Nanobody mutations against a TfoX N-terminal domain-containing protein

The target, a TfoX N-terminal domain-containing protein from a Gemmatimonadota bacterium: MGFLCLRVEEQFFATCDHRTGELMVKLPRERVQELIDGGSAHPFAPSGQVFREWALVPERDEQRWAGLMAEARSFMEGT

The starting nanobody, numbered sequentially along its chain: QVQLQESGGGLVQPGGSLRLSCAASGSSIRGYFLGWYRQPPGKQREWVATISPVGDIKYADSVKGRFAISRDNAKNTVYLQMNDLKPEDTAVYYCNAQYFHVPSWGQGTQVTVSS

Structure prediction before any mutation:
Amino acid sequence: MGFLCLRVEEQFFATCDHRTGELMVKLPRERVQELIDGGSAHPFAPSGQVFREWALVPERDEQRWAGLMAEARSFMEGT
Amino acid sequence: QVQLQESGGGLVQPGGSLRLSCAASGSSIRGYFLGWYRQPPGKQREWVATISPVGDIKYADSVKGRFAISRDNAKNTVYLQMNDLKPEDTAVYYCNAQYFHVPSWGQGTQVTVSS
């Protein structure tokens, strides 16, 4: 939790909830949908309006998060 | 944990403009989805606008083209610029900050659009 969340907090395109260990990360729309369809993420709809380029990842997994963070960085740098 | 305080409401004539501010304290807003809601007299609170941590924005259809939400993370503040105001925009406006599943709300600021 500690070191993984600290790495997330260095980036503006992702947030880690220190209390729950959940990750919120900005990814391409198609990638977000793929993660949701595969059961590893939830859509984020804070006002009932779905933000399709944001994925809520409920389970901590260091390798998965590192991969998702790399994808998010590449996405933000190319857009 | 974030505390929110709205300001900038008031009485304005139709066609006028107002800028609402919402100052946050207790935490940085950096990772928050921020929004504005409003409650018209005798009606339920309704969503107005939301802005993501990186600036993605959504508006309710009724305010598109007239209202603009923005955020200033350095000042820990979110804004709502309201232009071309109409009597139906009369409401108490609430600032919202969403951290994952946990909402925080301000106490509201009154906007009245009347001749």

All structures and binding effects here are computed predictions, not measurements.

Round 1. Q: The binder's Gln98, in CDR3, rests against target Pro46. Is arginine in place of Gln98 a predicted upgrade over the starting nanobody? A: No, it's a downgrade. Arginine touches the same proline, so the contacts don't explain the loss. The starting sequence remains the working design, the best so far, on which each round builds.

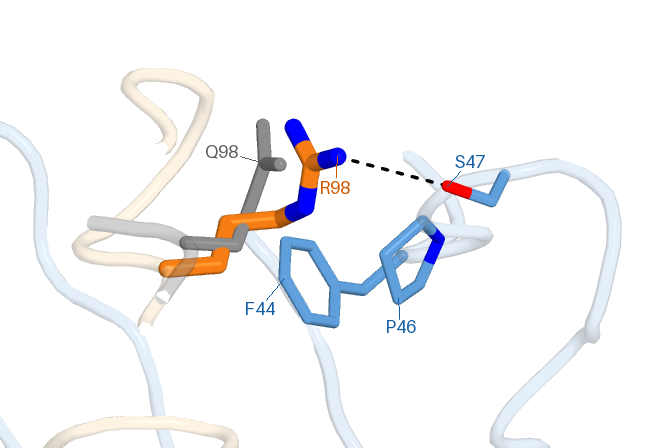
Arginine in place of Gln98 near target Phe44, Pro46 and Ser47, with the old side chain gray, the new one orange and target residues blue. Throughout, dashed lines are the polar contacts of just the one model drawn; the discussion ignores those that don't recur across predictions.

Round 2. Q: The binder's Lys58, in CDR2, touches target Gln49 and Phe51 and hydrogen-bonds to the backbone of Val50. Would glutamine in place of Lys58 help or hurt predicted binding? A: Neither, really, and it is not kept. Glutamine preserves the hydrogen bond and the Phe51 contact, suggesting that the charge is dispensable. It loses Gln49, and binder Tyr99 loses target Thr15.

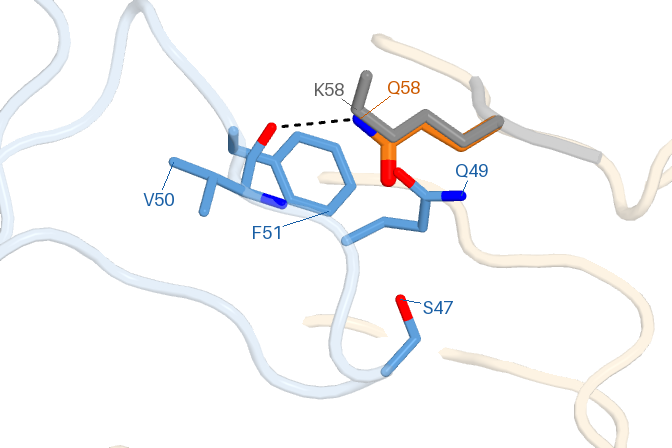
Glutamine in place of Lys58, with target Gln49, Val50 and Phe51.

Round 3. Q: In the binder's CDR1, Arg30 hydrogen-bonds to the backbone of target Glu9 and Gln11, and Phe33 meets target Phe44, Pro46, Phe51 and Trp54. In CDR2, Thr50 hydrogen-bonds to target Ser47 and touches Phe51. True or false: tyrosine in place of Arg30, valine in place of Phe33 and phenylalanine in place of Thr50 would together cost predicted binding. A: True, much is lost, and the set is dropped. No reliable complex emerges. Removing a ring from the aromatic patch or crowding position 50 could be responsible, but neither is tested alone.

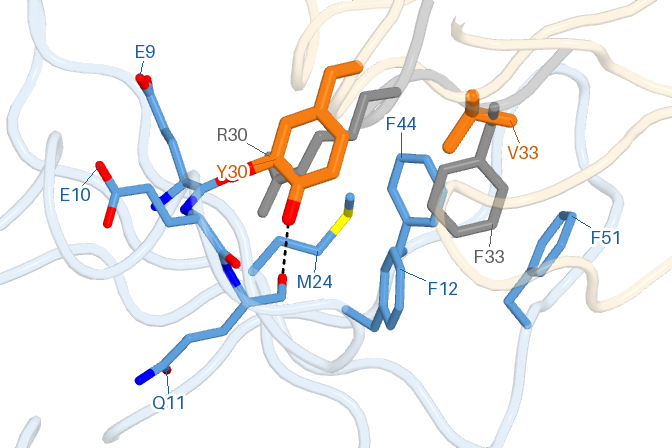
Tyrosine in place of Arg30 and valine in place of Phe33, with target Glu9, Gln11, Phe44 and Phe51.

Round 4. Q: Binder Arg30 lies against target Glu9 and bonds to the backbone there and at Gln11. Is glutamine in place of Arg30 a predicted upgrade? A: No, it's a sideways move, so arginine stays. Glutamine gives up those bonds and settles against target Phe12, which suggests they contribute little.

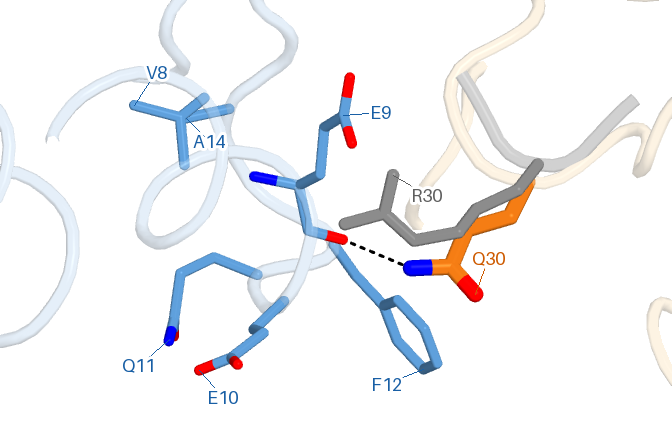
Glutamine in place of Arg30, with target Glu9, Gln11 and Phe12.

Round 5. Q: Binder Arg30 bonds to the target's backbone, Pro53 in CDR2 leans on target Trp54, and Tyr99 in CDR3 touches target Thr15 and Asp17 while bonding to the Cys16 backbone. Would serine in place of Arg30, asparagine in place of Pro53 and tryptophan in place of Tyr99 help or hurt? A: Hurt, the prediction says, and the set is discarded. Ser30 has no lasting contact, while Asn53 and Trp99 hydrogen-bond to target Thr15 and Asp17, respectively. Binder Phe33, Ser52 and Val54 lose target Pro46, Trp54 and Met76, respectively, so looser packing may outweigh the new bonds.

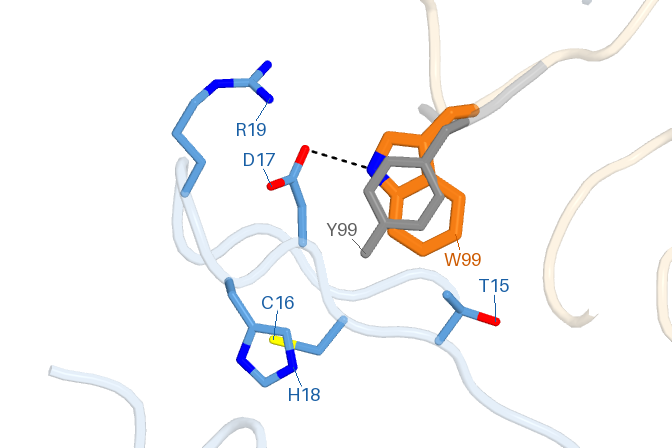
Tryptophan in place of Tyr99, with target Thr15, Cys16 and Asp17.

Round 6. Q: The binder's Ser52, in CDR2, sits against target Phe51 and Trp54. True or false: proline in place of Ser52 would cost predicted binding. A: False; it gains binding, and Pro52 joins the working design. Proline touches the same rings, and probably suits them by being nonpolar and stiffening the loop. The gain comes even though binder Asp56 loses its salt bridge to target Lys26 and its contact with Phe51, and binder Phe33 leaves target Pro46.

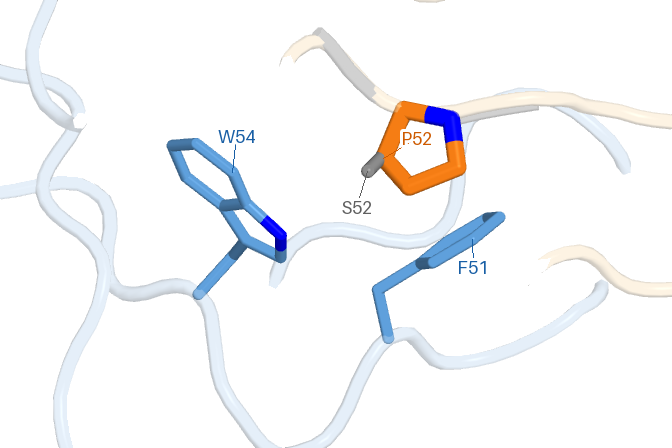
Proline in place of Ser52, with target Phe51 and Trp54.

Round 7. Q: Binder Val54, in CDR2, touches target Lys26, Trp54 and Met76. In CDR3, Tyr99 lies along target Thr15 to Asp17, and His101 grazes target Glu22 and Leu56. Are arginine in place of Val54, tryptophan in place of Tyr99 and lysine in place of His101 together a predicted upgrade? A: Yes, and all three are carried forward. Arg54 keeps Lys26 and Met76, and its backbone hydrogen-bonds to target Trp54. Trp99 trades the Cys16 backbone bond for one to Asp17, while Lys101 only brushes Leu56. Binder Arg30 loses its Glu9 packing and Gln11 bond, and Pro52 loses target Trp54. The new hydrogen bonds may help, but no single mutation can take the credit.

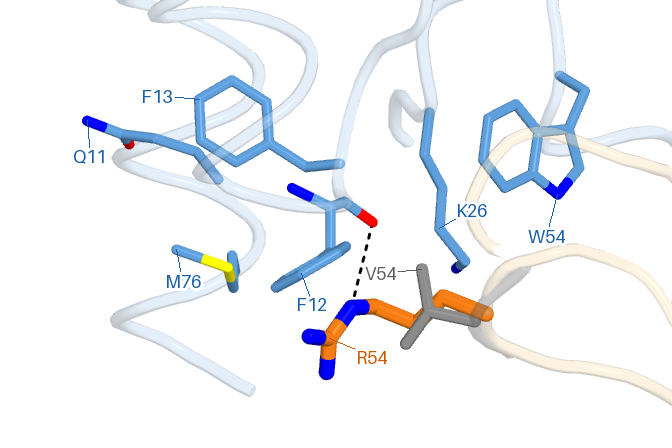
Arginine in place of Val54, with target Phe12, Lys26, Trp54 and Met76.

Round 8. Q: Binder Pro53 rests on target Trp54, and Gly55 skims target Lys26. In CDR3, Phe100 nestles among target Thr15, Cys16, Asp17, Glu22, Leu23, Met24 and Leu56. Would leucine in place of Pro53, arginine in place of Gly55 and tyrosine in place of Phe100 help or hurt predicted binding? A: Hurt, badly, and none is kept. The binder finds no dependable placement. A reshaped CDR2, a positive charge beside Lys26 or a hydroxyl in the Phe100 pocket could each contribute.

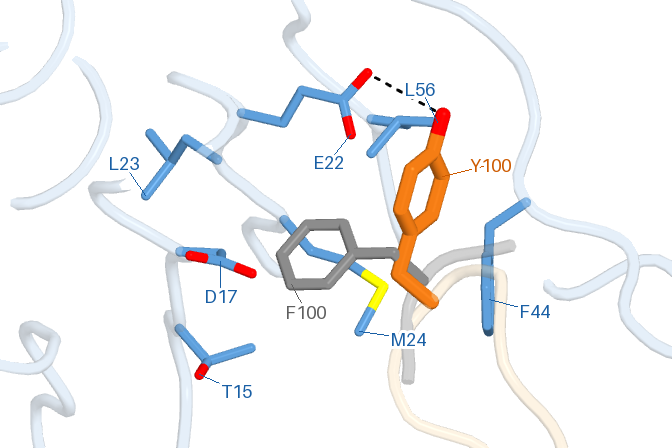
Tyrosine in place of Phe100, with target Thr15, Glu22, Met24 and Leu56.

Round 9. Q: Binder Arg30 now touches target Phe12, Pro53 touches target Trp54, and Arg54 contacts target Lys26, Trp54 and Met76. True or false: asparagine in place of Arg30, valine in place of Pro53 and lysine in place of Arg54 would cost predicted binding. A: True, the loss is large, and the set is dropped. The binder docks differently, with none of the new residues in steady contact. Changing neighboring CDR2 residues may disturb the loop's fit, though the effects cannot be separated.

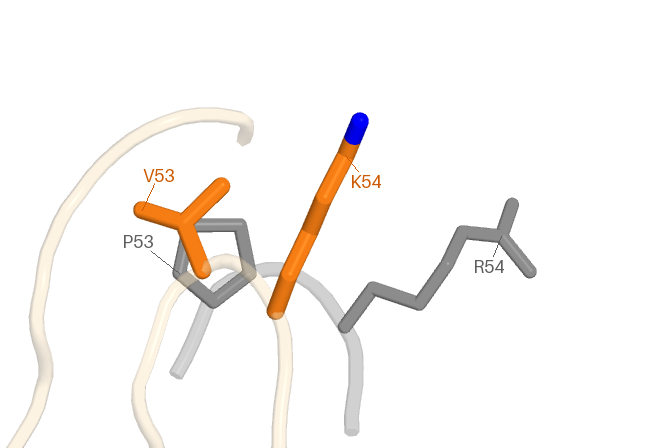
Lysine in place of Arg54 and valine in place of Pro53, with the earlier binder overlaid on the new pose and no target residue near enough to draw.

Round 10. Q: Binder Phe33 sits against target Phe44, Phe51 and Trp54. Is leucine in place of Phe33 a predicted upgrade? A: No, it's a downgrade, and phenylalanine stays. The binder takes another position, where leucine has no stable partner. Being hydrophobic is apparently not enough; these target rings seem to favor the shape of phenylalanine.

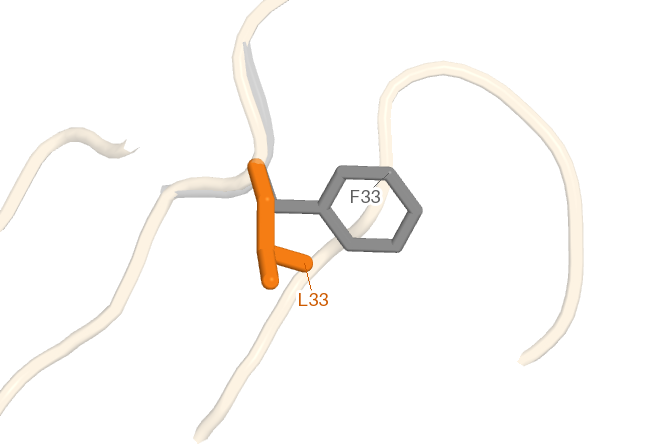
Leucine in place of Phe33, with the earlier binder overlaid on the new pose and no target residue within drawing range.

Round 11. Q: Binder Arg30 leans on target Phe12. Would phenylalanine in place of Arg30 help or hurt predicted binding? A: Neither, really, so it is not adopted. The ring touches target Glu10 as well as Phe12. With arginine, glutamine and phenylalanine faring alike, this looks like a tolerant spot at the interface's edge.

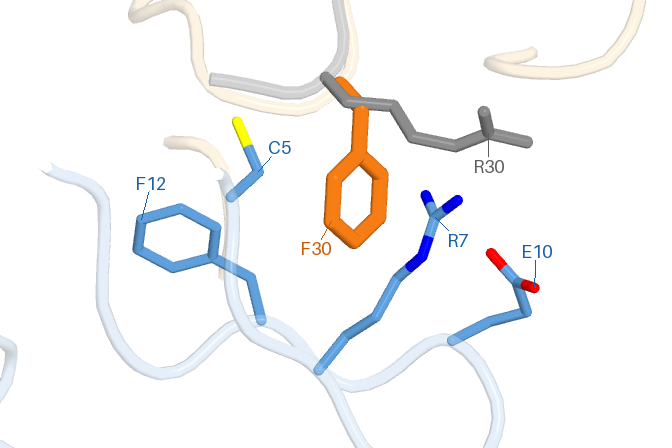
Phenylalanine in place of Arg30, with target Glu10 and Phe12.

Round 12. Q: Binder Phe100 fills the pocket that includes target Cys16, Leu23, Met24 and Leu56. True or false: tyrosine in place of Phe100, on its own, would cost predicted binding. A: True, a great deal is lost, and Phe100 stays. No trustworthy pose is found. The added hydroxyl probably lacks room or a bonding partner, and this mutation alone could account for the result of round 8.

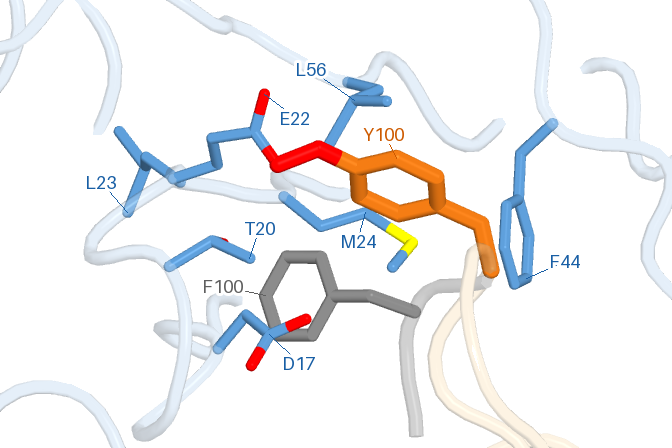
Tyrosine in place of Phe100, with target Asp17, Leu23, Met24 and Leu56.

Round 13. Q: Binder Arg54 contacts target Lys26, Trp54 and Met76, Lys58 now touches only target Phe51, and Trp99 lies on target Thr15 and bonds to Asp17. Are lysine in place of Arg54, glycine in place of Lys58 and tyrosine in place of Trp99 a predicted upgrade? A: No, they're a steep downgrade and are discarded. The complex cannot be modelled with confidence. Each side chain shrinks, possibly weakening several footholds at once. Lys54 also appears in round 9, but is never tested alone.

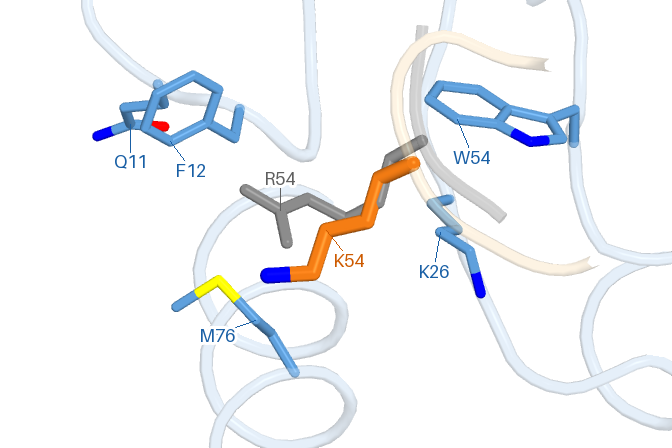
Lysine in place of Arg54, with target Lys26, Trp54 and Met76.

Round 14. Q: Binder Phe33 meets the rings of target Phe44, Phe51 and Trp54. Would tyrosine in place of Phe33 help or hurt predicted binding? A: Hurt, severely, and it is rejected. The binder shifts to a different pose, leaving tyrosine without steady contact. Taken with leucine, this suggests the patch favors a flat ring with no polar tip.

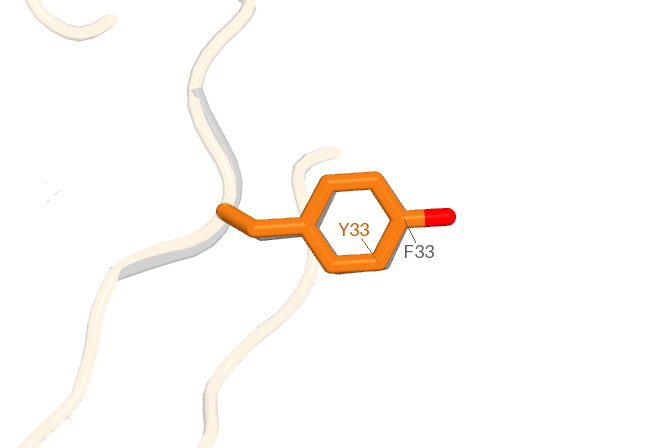
Tyrosine in place of Phe33, with the earlier binder overlaid on the new pose and no target residue close enough to show.

Round 15. Q: Binder Phe100 packs between target Thr15 to Asp17, Glu22 to Met24, and Leu56. True or false: glycine in place of Phe100 would cost predicted binding. A: True, and heavily, so it is not kept. Glycine merely grazes target Asp17 and Phe44. Binder Trp99 picks up target Cys16, and Lys101 forms a salt bridge with target Glu22, but these apparently cannot make up for an empty pocket.

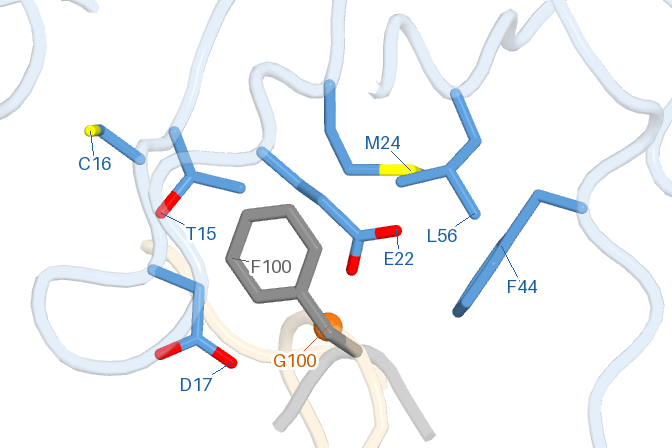
Glycine in place of Phe100, with target Asp17, Glu22, Met24 and Phe44.

Round 16. Q: Binder Lys58 touches just target Phe51. Is glutamine in place of Lys58 a predicted upgrade over the present working design? A: Yes, it's an upgrade, and it is carried forward. Glutamine keeps Phe51, adds target Gln49 and hydrogen-bonds to the Val50 backbone. The same mutation is neutral in round 2, where lysine already makes these contacts. Here it likely helps by restoring them.

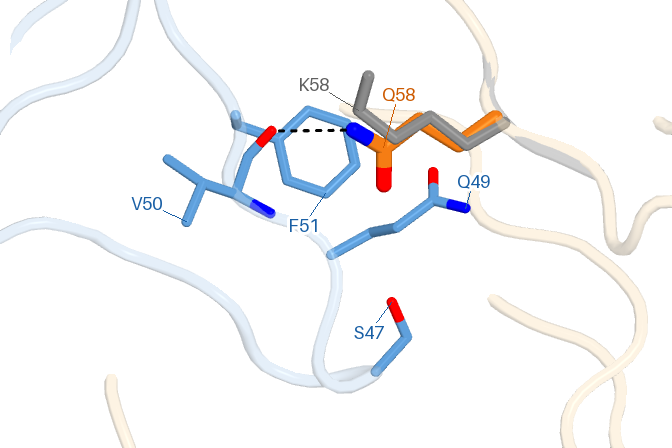
Glutamine in place of Lys58, beside target Ser47, Gln49, Val50 and Phe51.

Round 17. Q: Binder Phe100 is enclosed by target residues including Thr15, Leu23, Met24 and Leu56. Would tryptophan in place of Phe100 help or hurt predicted binding? A: Hurt, greatly, and phenylalanine remains. No convincing complex forms. The double ring is probably too bulky; with tyrosine and glycine also faring poorly, the pocket seems closely sized to phenylalanine.

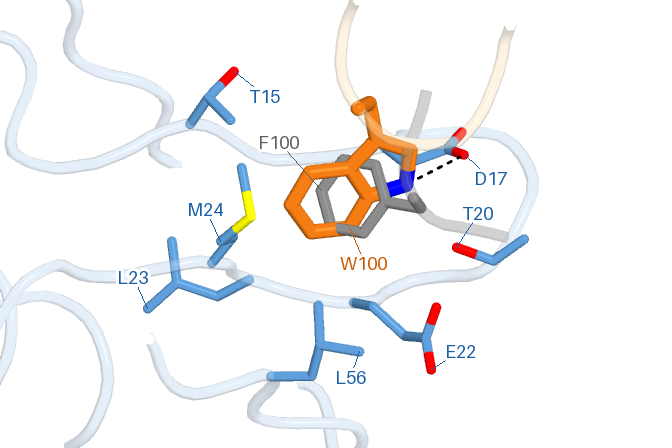
Tryptophan in place of Phe100, with target Thr15, Leu23, Met24 and Leu56.

Round 18. Q: Binder Arg30 touches target Phe12, Pro53 rests on target Trp54, and Val102 in CDR3 has no regular partner. True or false: serine in place of Arg30, asparagine in place of Pro53 and threonine in place of Val102 would cost predicted binding. A: True, by a wide margin, and the set is dropped. Ser30 and Thr102 make no lasting contact, and Asn53 only brushes target Phe12 and Trp54. Binder Arg54 loses its backbone bond to target Trp54, suggesting that CDR2 has slipped.

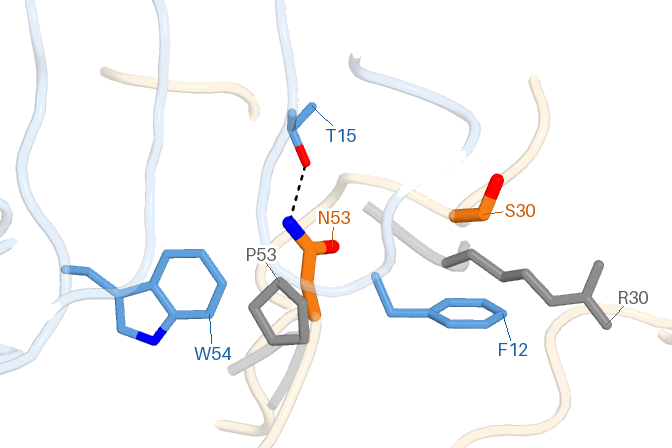
Asparagine in place of Pro53 and serine in place of Arg30, with target Phe12, Thr15 and Trp54.

Round 19. Q: Binder Pro53 lies against target Trp54. Is asparagine in place of Pro53, on its own, a predicted upgrade? A: No, it's a large downgrade, and proline stays. Asparagine still touches Trp54 and adds a hydrogen bond to the target's Phe12 backbone, so the contacts alone don't explain the loss. Proline's rigid, nonpolar ring may be what seats the loop, which would also fit rounds 5, 8, 9 and 18.

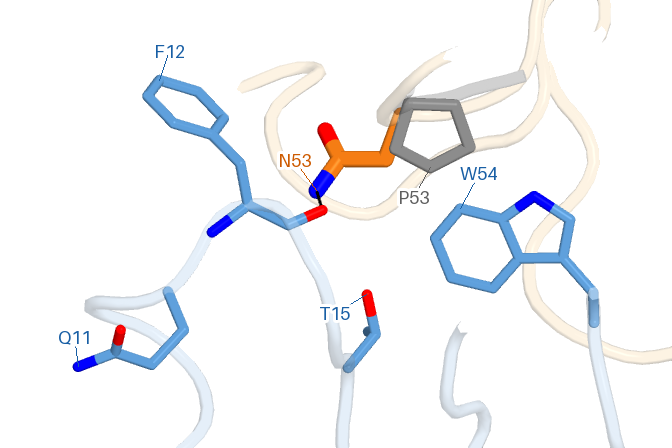
Asparagine in place of Pro53, with target Gln11, Phe12, Thr15 and Trp54.

The best design overall is the one from round 16, carrying Pro52, Arg54, Gln58, Trp99 and Lys101. It is predicted to bind far better than the starting nanobody, with moderate confidence in the modelled interface.

Its sequence: QVQLQESGGGLVQPGGSLRLSCAASGSSIRGYFLGWYRQPPGKQREWVATIPPRGDIQYADSVKGRFAISRDNAKNTVYLQMNDLKPEDTAVYYCNAQWFKVPSWGQGTQVTVSS

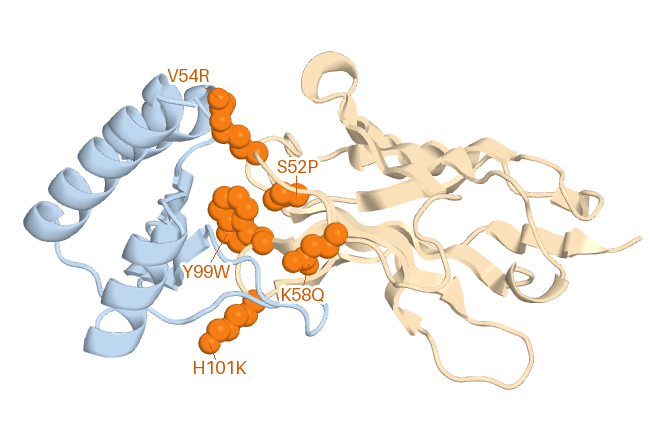
The whole final complex, with the target pale blue, the binder pale orange and the side chains that differ from the start as orange spheres.

What does this target want from a binder? The predictions favor two phenylalanine anchors. Binder Phe100 fills the pocket around target Cys16, Leu23, Met24 and Leu56, and binder Phe33 meets target Met24, Phe44, Phe51 and Trp54. Beside that aromatic patch, they favor rigid, nonpolar prolines at binder positions 52 and 53.

Around this core, the predictions favor glutamine at binder position 58, reaching the target's Val50 backbone. Binder Arg54 by target Lys26 and Met76, Trp99 along target Thr15 and Asp17, and Lys101 by target Leu56 are supported only as a group. Binder position 30 accepts arginine, glutamine or phenylalanine about equally.

The predictions argue against tyrosine at either anchor, leucine at 33, glycine or tryptophan at 100, asparagine at 53 and arginine at 98. In these models, a new hydrogen bond or salt bridge does not repay the loss of a well-fitted nonpolar ring.